Engineer: The target is the thiamine biosynthesis protein ThiS from Eubacteriaceae: MIVFNNKAFDFVENTTIAQFIELMKDQLIIENTALLITVNNQLISPSAIYTKIIYDGDIIKTRYLPMGG

The starting binder is a nanobody: EVQLAESGGGLVEPGGSLRLSCAASGRTSSIRILGWGRQAPGKQRELVATISSGGRTVYVDSVKGRFTISRDNAKNTVYLQMNSLKPEDTAVYYCNALPLDDDGRSRNSWGQGTQVTVSS

Co-folded model of the target and the binder:
Amino acid sequence: MIVFNNKAFDFVENTTIAQFIELMKDQLIIENTALLITVNNQLISPSAIYTKIIYDGDIIKTRYLPMGG
Amino acid sequence: EVQLAESGGGLVEPGGSLRLSCAASGRTSSIRILGWGRQAPGKQRELVATISSGGRTVYVDSVKGRFTISRDNAKNTVYLQMNSLKPEDTAVYYCNALPLDDDGRSRNSWGQGTQVTVSS
């Protein structure tokens, strides 16, 4: 089980952060827009989402990119 | 469960093109995301491109403008058109299917891989 934006979701092995985010966009759980992403309170660089995988028990949060930046 | 069969890999010169194909079979009705990843020797697997059931595509920056992902929903097949190939694209390419099942379970399925080698 993982926690995404304070809701529980089933854990899926060998899934990158990017794949999970695209699934959430496809399911209309989040908007299809640019995001800041944290995993376990660590900010994840935009390039790292294509390689880093989600582990069981991860806490994932997203927010819109800050204005001006 | 979903079974994935990749094809289309090979040896190509820099600047050349290849088209990869992947047929999904088995429990395919719930597939939401199809995609391609790659793993170069000594590197971690990297997601390259995804396509949603509604046709939305995402690419890693290093392939934008050169690679095109597409899908045929009737055949449960995903394609990767790879143009302007560079030696840095040399990797094993893996097909991917991410379903969302009615019972709330999802299993990320990856194929066995097809080798792409870009060398002069």

How does it sit?

Analyst: The structures and effects on binding are a model's predictions, plausible guesses rather than measurements. Numbering runs sequentially along each chain, not by an antibody scheme.

The nanobody lies along a target helix. Its Ile33 rests against target Glu22, Leu23 and Asp26, and its Leu98 against Gln19 and Leu23. Binder Arg32 and Arg56 form salt bridges with target Asp26 and Glu22, respectively, while binder Asn96, Asn108 and Trp110 supply hydrogen bonds around target Asn14, Thr15 and Gln19. Framework residues Leu47 and Val60 meet target Tyr50.

Engineer: Rate Arg32 to Leu, in CDR1, as a change to binding. The arginine touches target Leu23 as well as pairing with Asp26.

Analyst: Harmful, the prediction says. Leucine keeps the contact with target Leu23 but loses Asp26. The binder also loses the hydrogen bond from Ser53 to target Asp26 and the packing of Leu98 against target Gln19. A hydrocarbon probably cannot replace a positive group beside that acid.

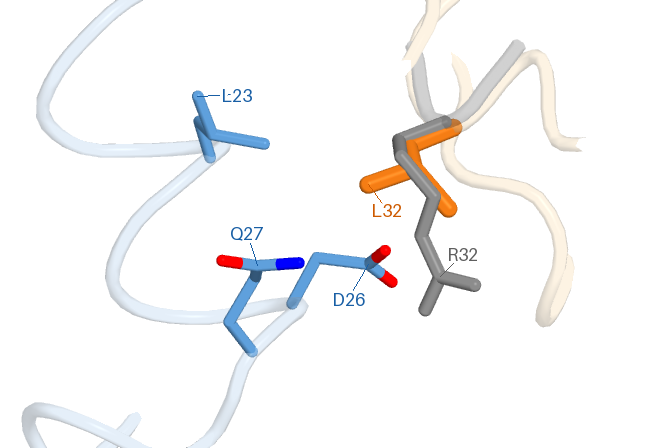
Arg32 to Leu, with the old side chain gray, the new one orange, and target Leu23, Asp26 and Gln27 blue. Here and below, any dashes link polar atoms that lie close in one sampled model; only those that persist from model to model count as bonds in the text.

Engineer: Briefly: Arg105 to Phe and binding? This CDR3 arginine only grazes target Asp10.

Analyst: It greatly impairs predicted binding. The variant cannot be placed on the target with confidence, and so faint an original contact does not explain why.

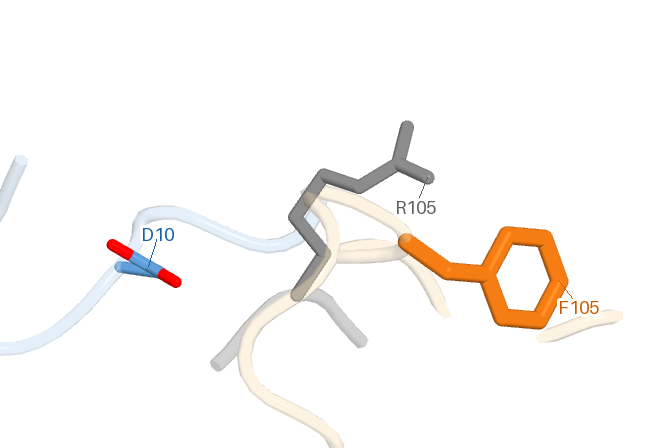
Arg105 to Phe, with the variant laid onto the earlier design's pose beside target Asp10.

Engineer: In what direction, if any, would Ser106 to Ile move binding? The serine, in CDR3, just brushes target Phe11 and Val12.

Analyst: Upward, as modelled, making this the incumbent, the best design so far and the base for further substitutions. Isoleucine nestles against target Phe9, Val12, Phe20 and Leu23, and binder Arg107 settles against target Phe11. The larger nonpolar side chain probably covers a hydrophobic patch that serine leaves open.

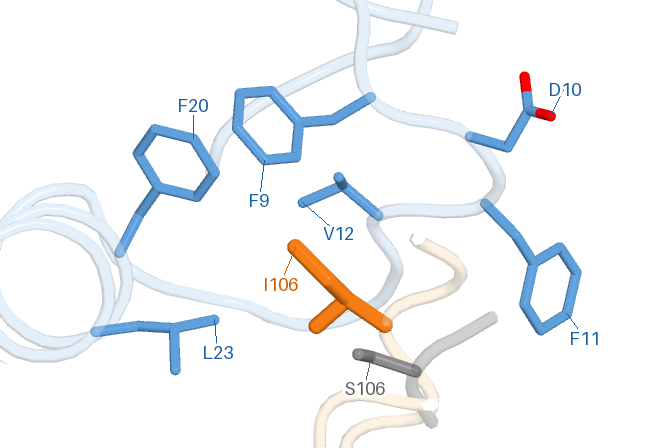
Ser106 to Ile, with target residues including Phe9, Val12, Phe20 and Leu23.

Engineer: Gly54, in CDR2, hardly reaches target Asp26. True or false: with Gly54 to Gln, the binder no longer binds as well as the incumbent.

Analyst: False; it is predicted to bind about as well. Glutamine also only skims target Asp26, so its extra atoms seem to add little. Glycine stays.

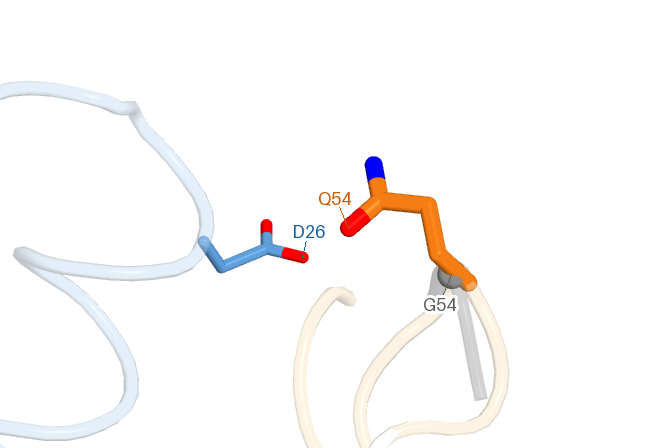
Gly54 to Gln, near target Asp26.

Engineer: Rate Asn96 to Tyr. This CDR3 asparagine hydrogen-bonds to target Gln19.

Analyst: Very harmful, by the prediction. Tyrosine leans on target Gln19 without the hydrogen bond. Binder Thr50 gains contact with target Glu22, while binder Glu46 leaves target Thr51. The ring likely both removes a good amide pairing and shifts the fit.

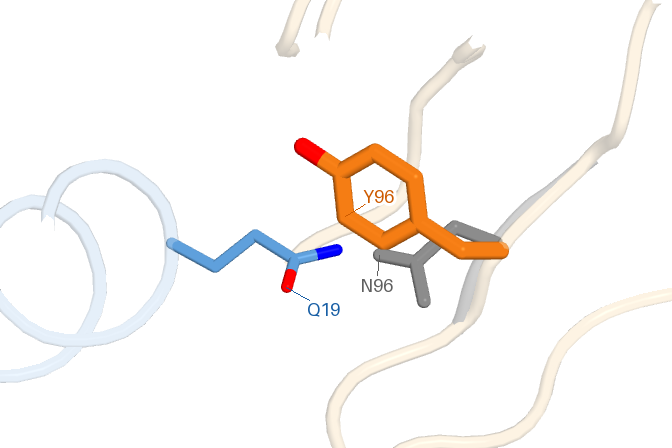
Asn96 to Tyr, beside target Gln19.

Engineer: In the incumbent, Arg105 lies against target Phe11. Briefly: Arg105 to Asn and binding?

Analyst: Essentially no computed effect, so the incumbent stands. Asparagine makes only glancing contact with target Asp10 and Phe11. Arginine appears dispensable here, which suggests the earlier setback has more to do with introducing phenylalanine, though that step starts from a different design.

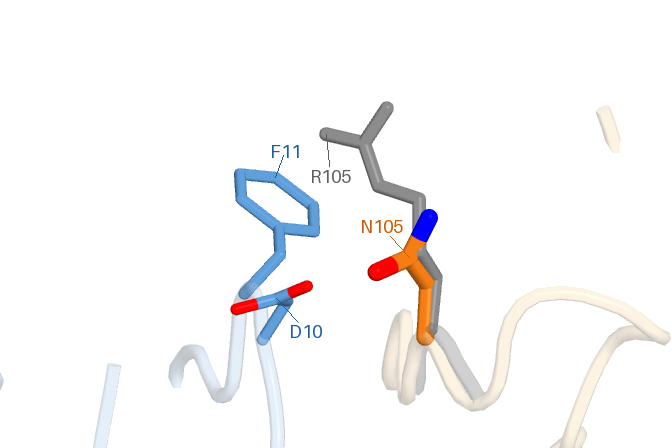
Arg105 to Asn, with target Asp10 and Phe11.

Engineer: Arg107, in CDR3, also rests on target Phe11. Which way, if any, would Arg107 to Lys move binding?

Analyst: Neither way; predicted binding stays about level. Lysine keeps the charge but scarcely reaches target Phe11, hinting that this contact is worth little.

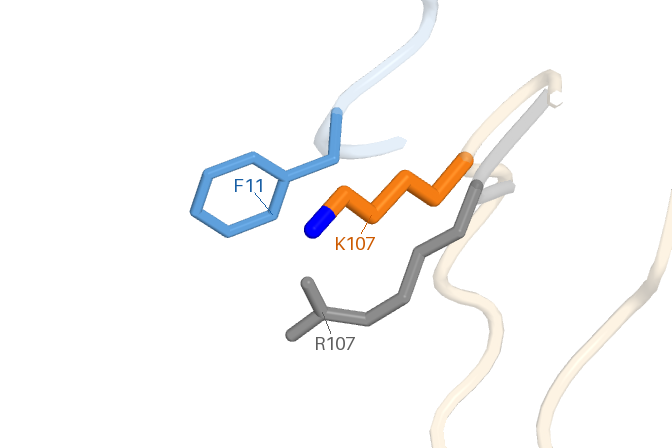
Arg107 to Lys, near target Phe11.

Engineer: True or false: with Arg107 to Tyr, replacing that same neighbour of target Phe11, binding falls below the incumbent's.

Analyst: False; it is expected to hold about steady. Tyrosine finds no lasting target contact. Elsewhere, binder Arg32 gains packing against target Asp26, and binder Arg56 a hydrogen bond to the backbone of target Glu22. Neither charge nor contact seems essential at position 107, and arginine stays.

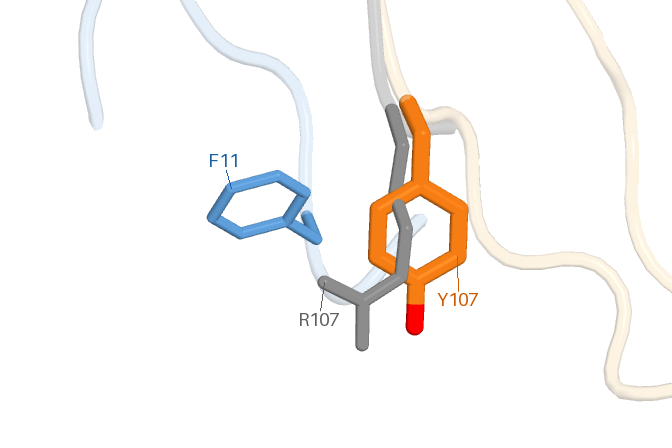
Arg107 to Tyr, with target Phe11.

Engineer: Rate Ile33 to Tyr. This CDR1 isoleucine sits against target Glu22, Leu23 and Asp26.

Analyst: Severely harmful, as modelled. No reliable bound arrangement emerges, so there are no new contacts to read. Plausibly the space against the helix is too tight for an aromatic ring.

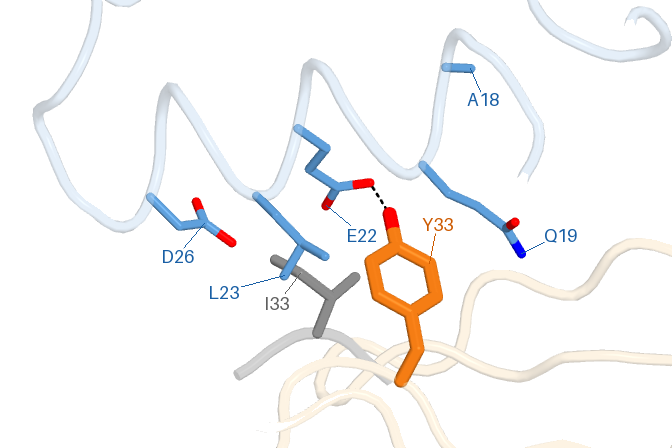
Ile33 to Tyr, with target Ala18, Gln19, Glu22, Leu23 and Asp26.

Engineer: Briefly: Ser53 to Arg and binding? The serine, in CDR2, hydrogen-bonds to target Asp26.

Analyst: No appreciable effect is predicted, and serine is kept. Arginine only brushes target Asp26, while binder Arg32 gains packing there. Placing a positive charge near an acid does not guarantee a salt bridge.

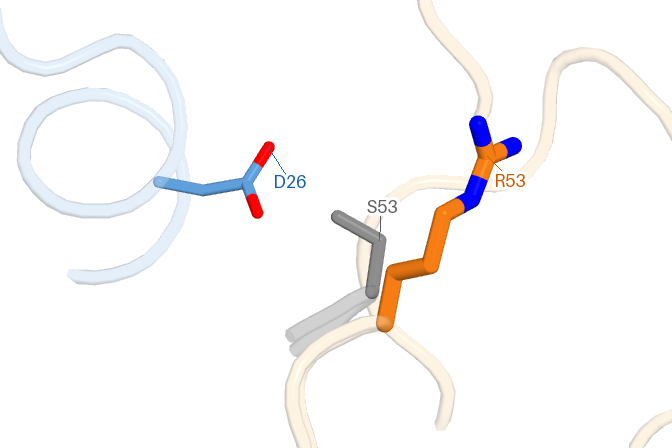
Ser53 to Arg, near target Asp26.

Engineer: In what direction would Gly54 to Ser move binding, given the glycine's marginal contact with target Asp26?

Analyst: It stays put in the prediction. Serine's contact is just as marginal, and binder Arg107 comes off target Phe11. Like glutamine, serine seems to find nothing useful at this edge, and it is not carried forward.

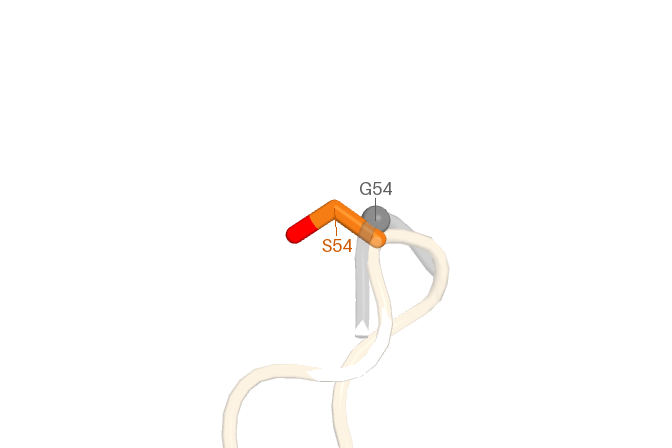
Gly54 to Ser, with no target residue close enough to be drawn.

Engineer: True or false: with Ile33 to Leu, at the position facing target Glu22, Leu23 and Asp26, the binder binds less well than the incumbent.

Analyst: False; it is predicted to bind better, and Leu33 joins Ile106 in the incumbent. Leucine keeps target Glu22 and Leu23 but gives up Asp26, against which binder Arg32 now packs. Binder Ser53 loses its hydrogen bond to that acid, and binder Arg107 its contact with target Phe11. Leucine is the same size as isoleucine but branches farther from the backbone, so the gain probably comes from shape.

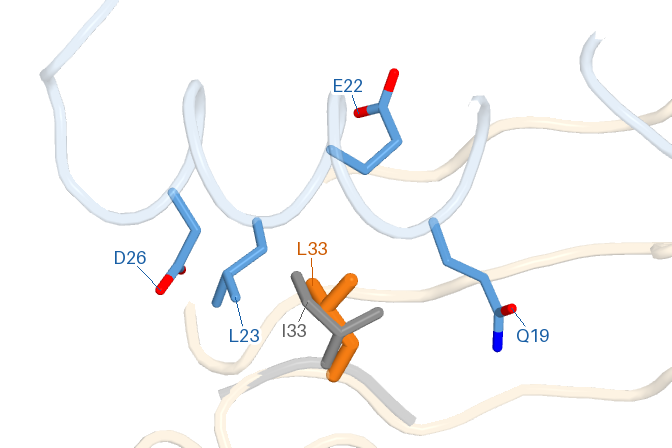
Ile33 to Leu, with target Gln19, Glu22, Leu23 and Asp26.

Engineer: Rate Arg32 to Gln. The arginine lies against target Leu23 and Asp26, forming a salt bridge with the latter.

Analyst: Harmful to predicted binding. Glutamine holds on to target Leu23 and hydrogen-bonds to Gln27, but leaves Asp26. The new neutral bond apparently does not make up for that loss.

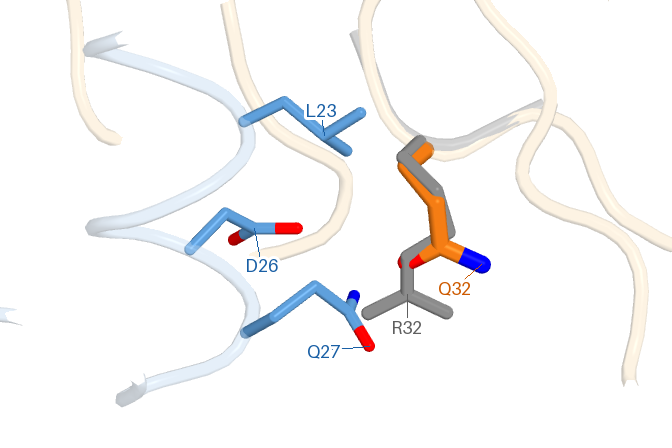
Arg32 to Gln, with target Leu23, Asp26 and Gln27.

Engineer: Briefly: Val58 to Pro and binding? This CDR2 valine touches target Glu22 and Tyr50.

Analyst: Little computed change, so valine stays. Proline retains only target Glu22. Binder Leu33, Ser53 and Arg56 gain contacts, while Arg32, Asn108 and Trp110 lose some, and these shifts may roughly cancel.

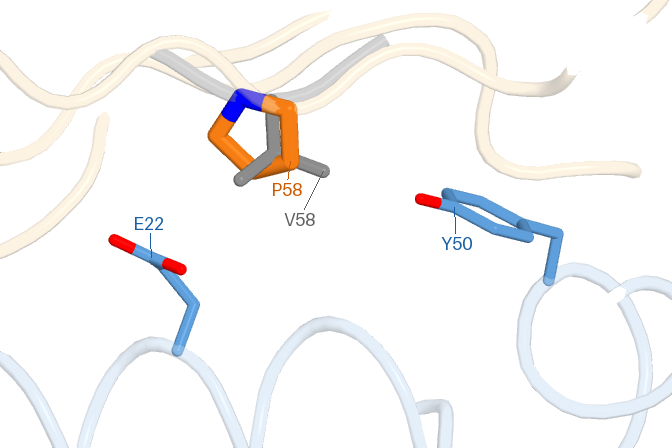
Val58 to Pro, with target Glu22 and Tyr50.

Engineer: Binder Ile106 now contacts target Val12, Phe20 and Leu23. Which way would Ile106 to Pro move binding?

Analyst: No clear direction is predicted, and isoleucine remains. Proline still covers target Val12 and Leu23, though not Phe20. Binder Ser53 regains its bond to target Asp26, while binder Leu98 and Trp110 lose target Gln19, and binder Leu100 loses target Gln27. Nonpolar cover on that part of the patch may be enough.

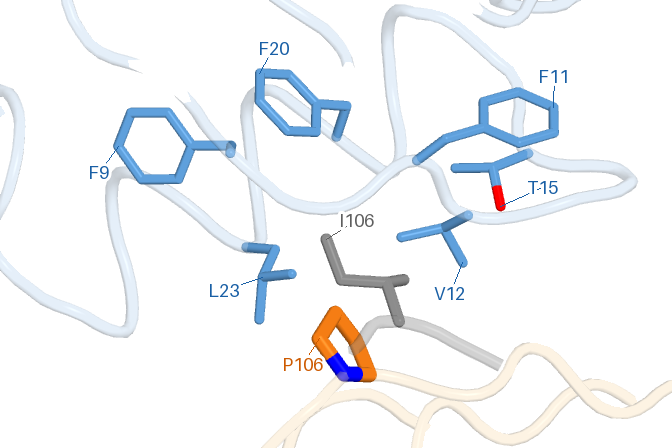
Ile106 to Pro, with target residues including Val12, Phe20 and Leu23.

Engineer: Pro99, in CDR3, has no consistent contact with the target. True or false: with Pro99 to Thr, the binder no longer matches the incumbent.

Analyst: False; modelled binding improves, and this becomes the incumbent. Threonine makes no consistent contact either, so the interface does not explain the gain. Releasing proline's backbone constraint might help the loop settle, but that is conjecture.

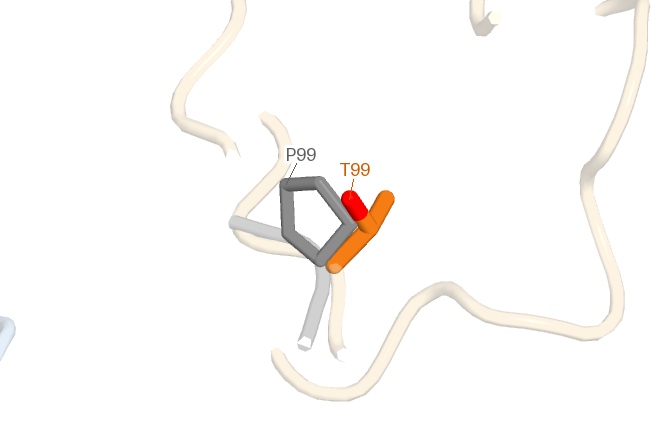
Pro99 to Thr, with no target residue near enough to be shown.

Engineer: Rate Arg32 to Tyr. In this incumbent, the arginine touches target Leu23 and Asp26 without a salt bridge.

Analyst: Very harmful, according to the prediction. Tyrosine lies against target Leu23 and Gln27. Binder Leu33 picks up target Gln19, and binder Ser52 and Ser53 engage target Asp26, evidently without compensating. Leucine, glutamine and tyrosine all lose this position's contact with the acid, so arginine's reach and charge probably matter even without a salt bridge.

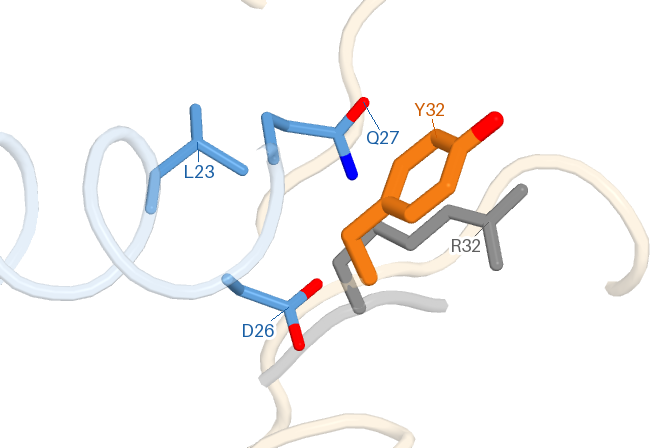
Arg32 to Tyr, with target Leu23, Asp26 and Gln27.

Engineer: Which design comes out best overall?

Analyst: The one carrying Ser106 to Ile, Ile33 to Leu and Pro99 to Thr: EVQLAESGGGLVEPGGSLRLSCAASGRTSSIRLLGWGRQAPGKQRELVATISSGGRTVYVDSVKGRFTISRDNAKNTVYLQMNSLKPEDTAVYYCNALTLDDDGRIRNSWGQGTQVTVSS

It is predicted to bind far better than the starting design, with moderate confidence in the modelled interface.

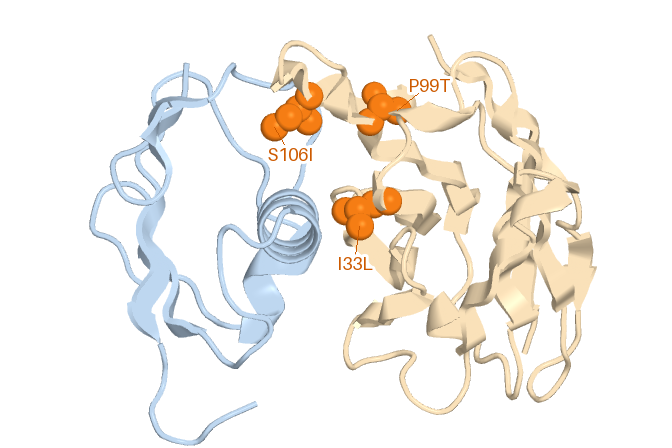
The whole final complex, with the target pale blue, the binder pale orange, and side chains that differ from the start as orange spheres.

Engineer: What does this target want from a binder?

Analyst: The predictions favor nonpolar cover around target Leu23, with polar partners on either side. On the binder, that means leucine at 33, a nonpolar residue such as isoleucine at 106 reaching target Val12, arginine at 32 beside target Asp26, and asparagine at 96 bonding to target Gln19. Threonine is favored over proline at 99, for unclear reasons.

Binder Leu47, Val58 and Val60 cover target Tyr50, and binder Asn108 and Trp110 bond to the backbone of target Asn14, though of these only Val58 is probed. Binder positions 53, 54 and 107 tolerate the substitutions tried without benefit. The predictions argue against replacing Arg32, and especially against tyrosine at 32, 33 or 96 and phenylalanine at 105.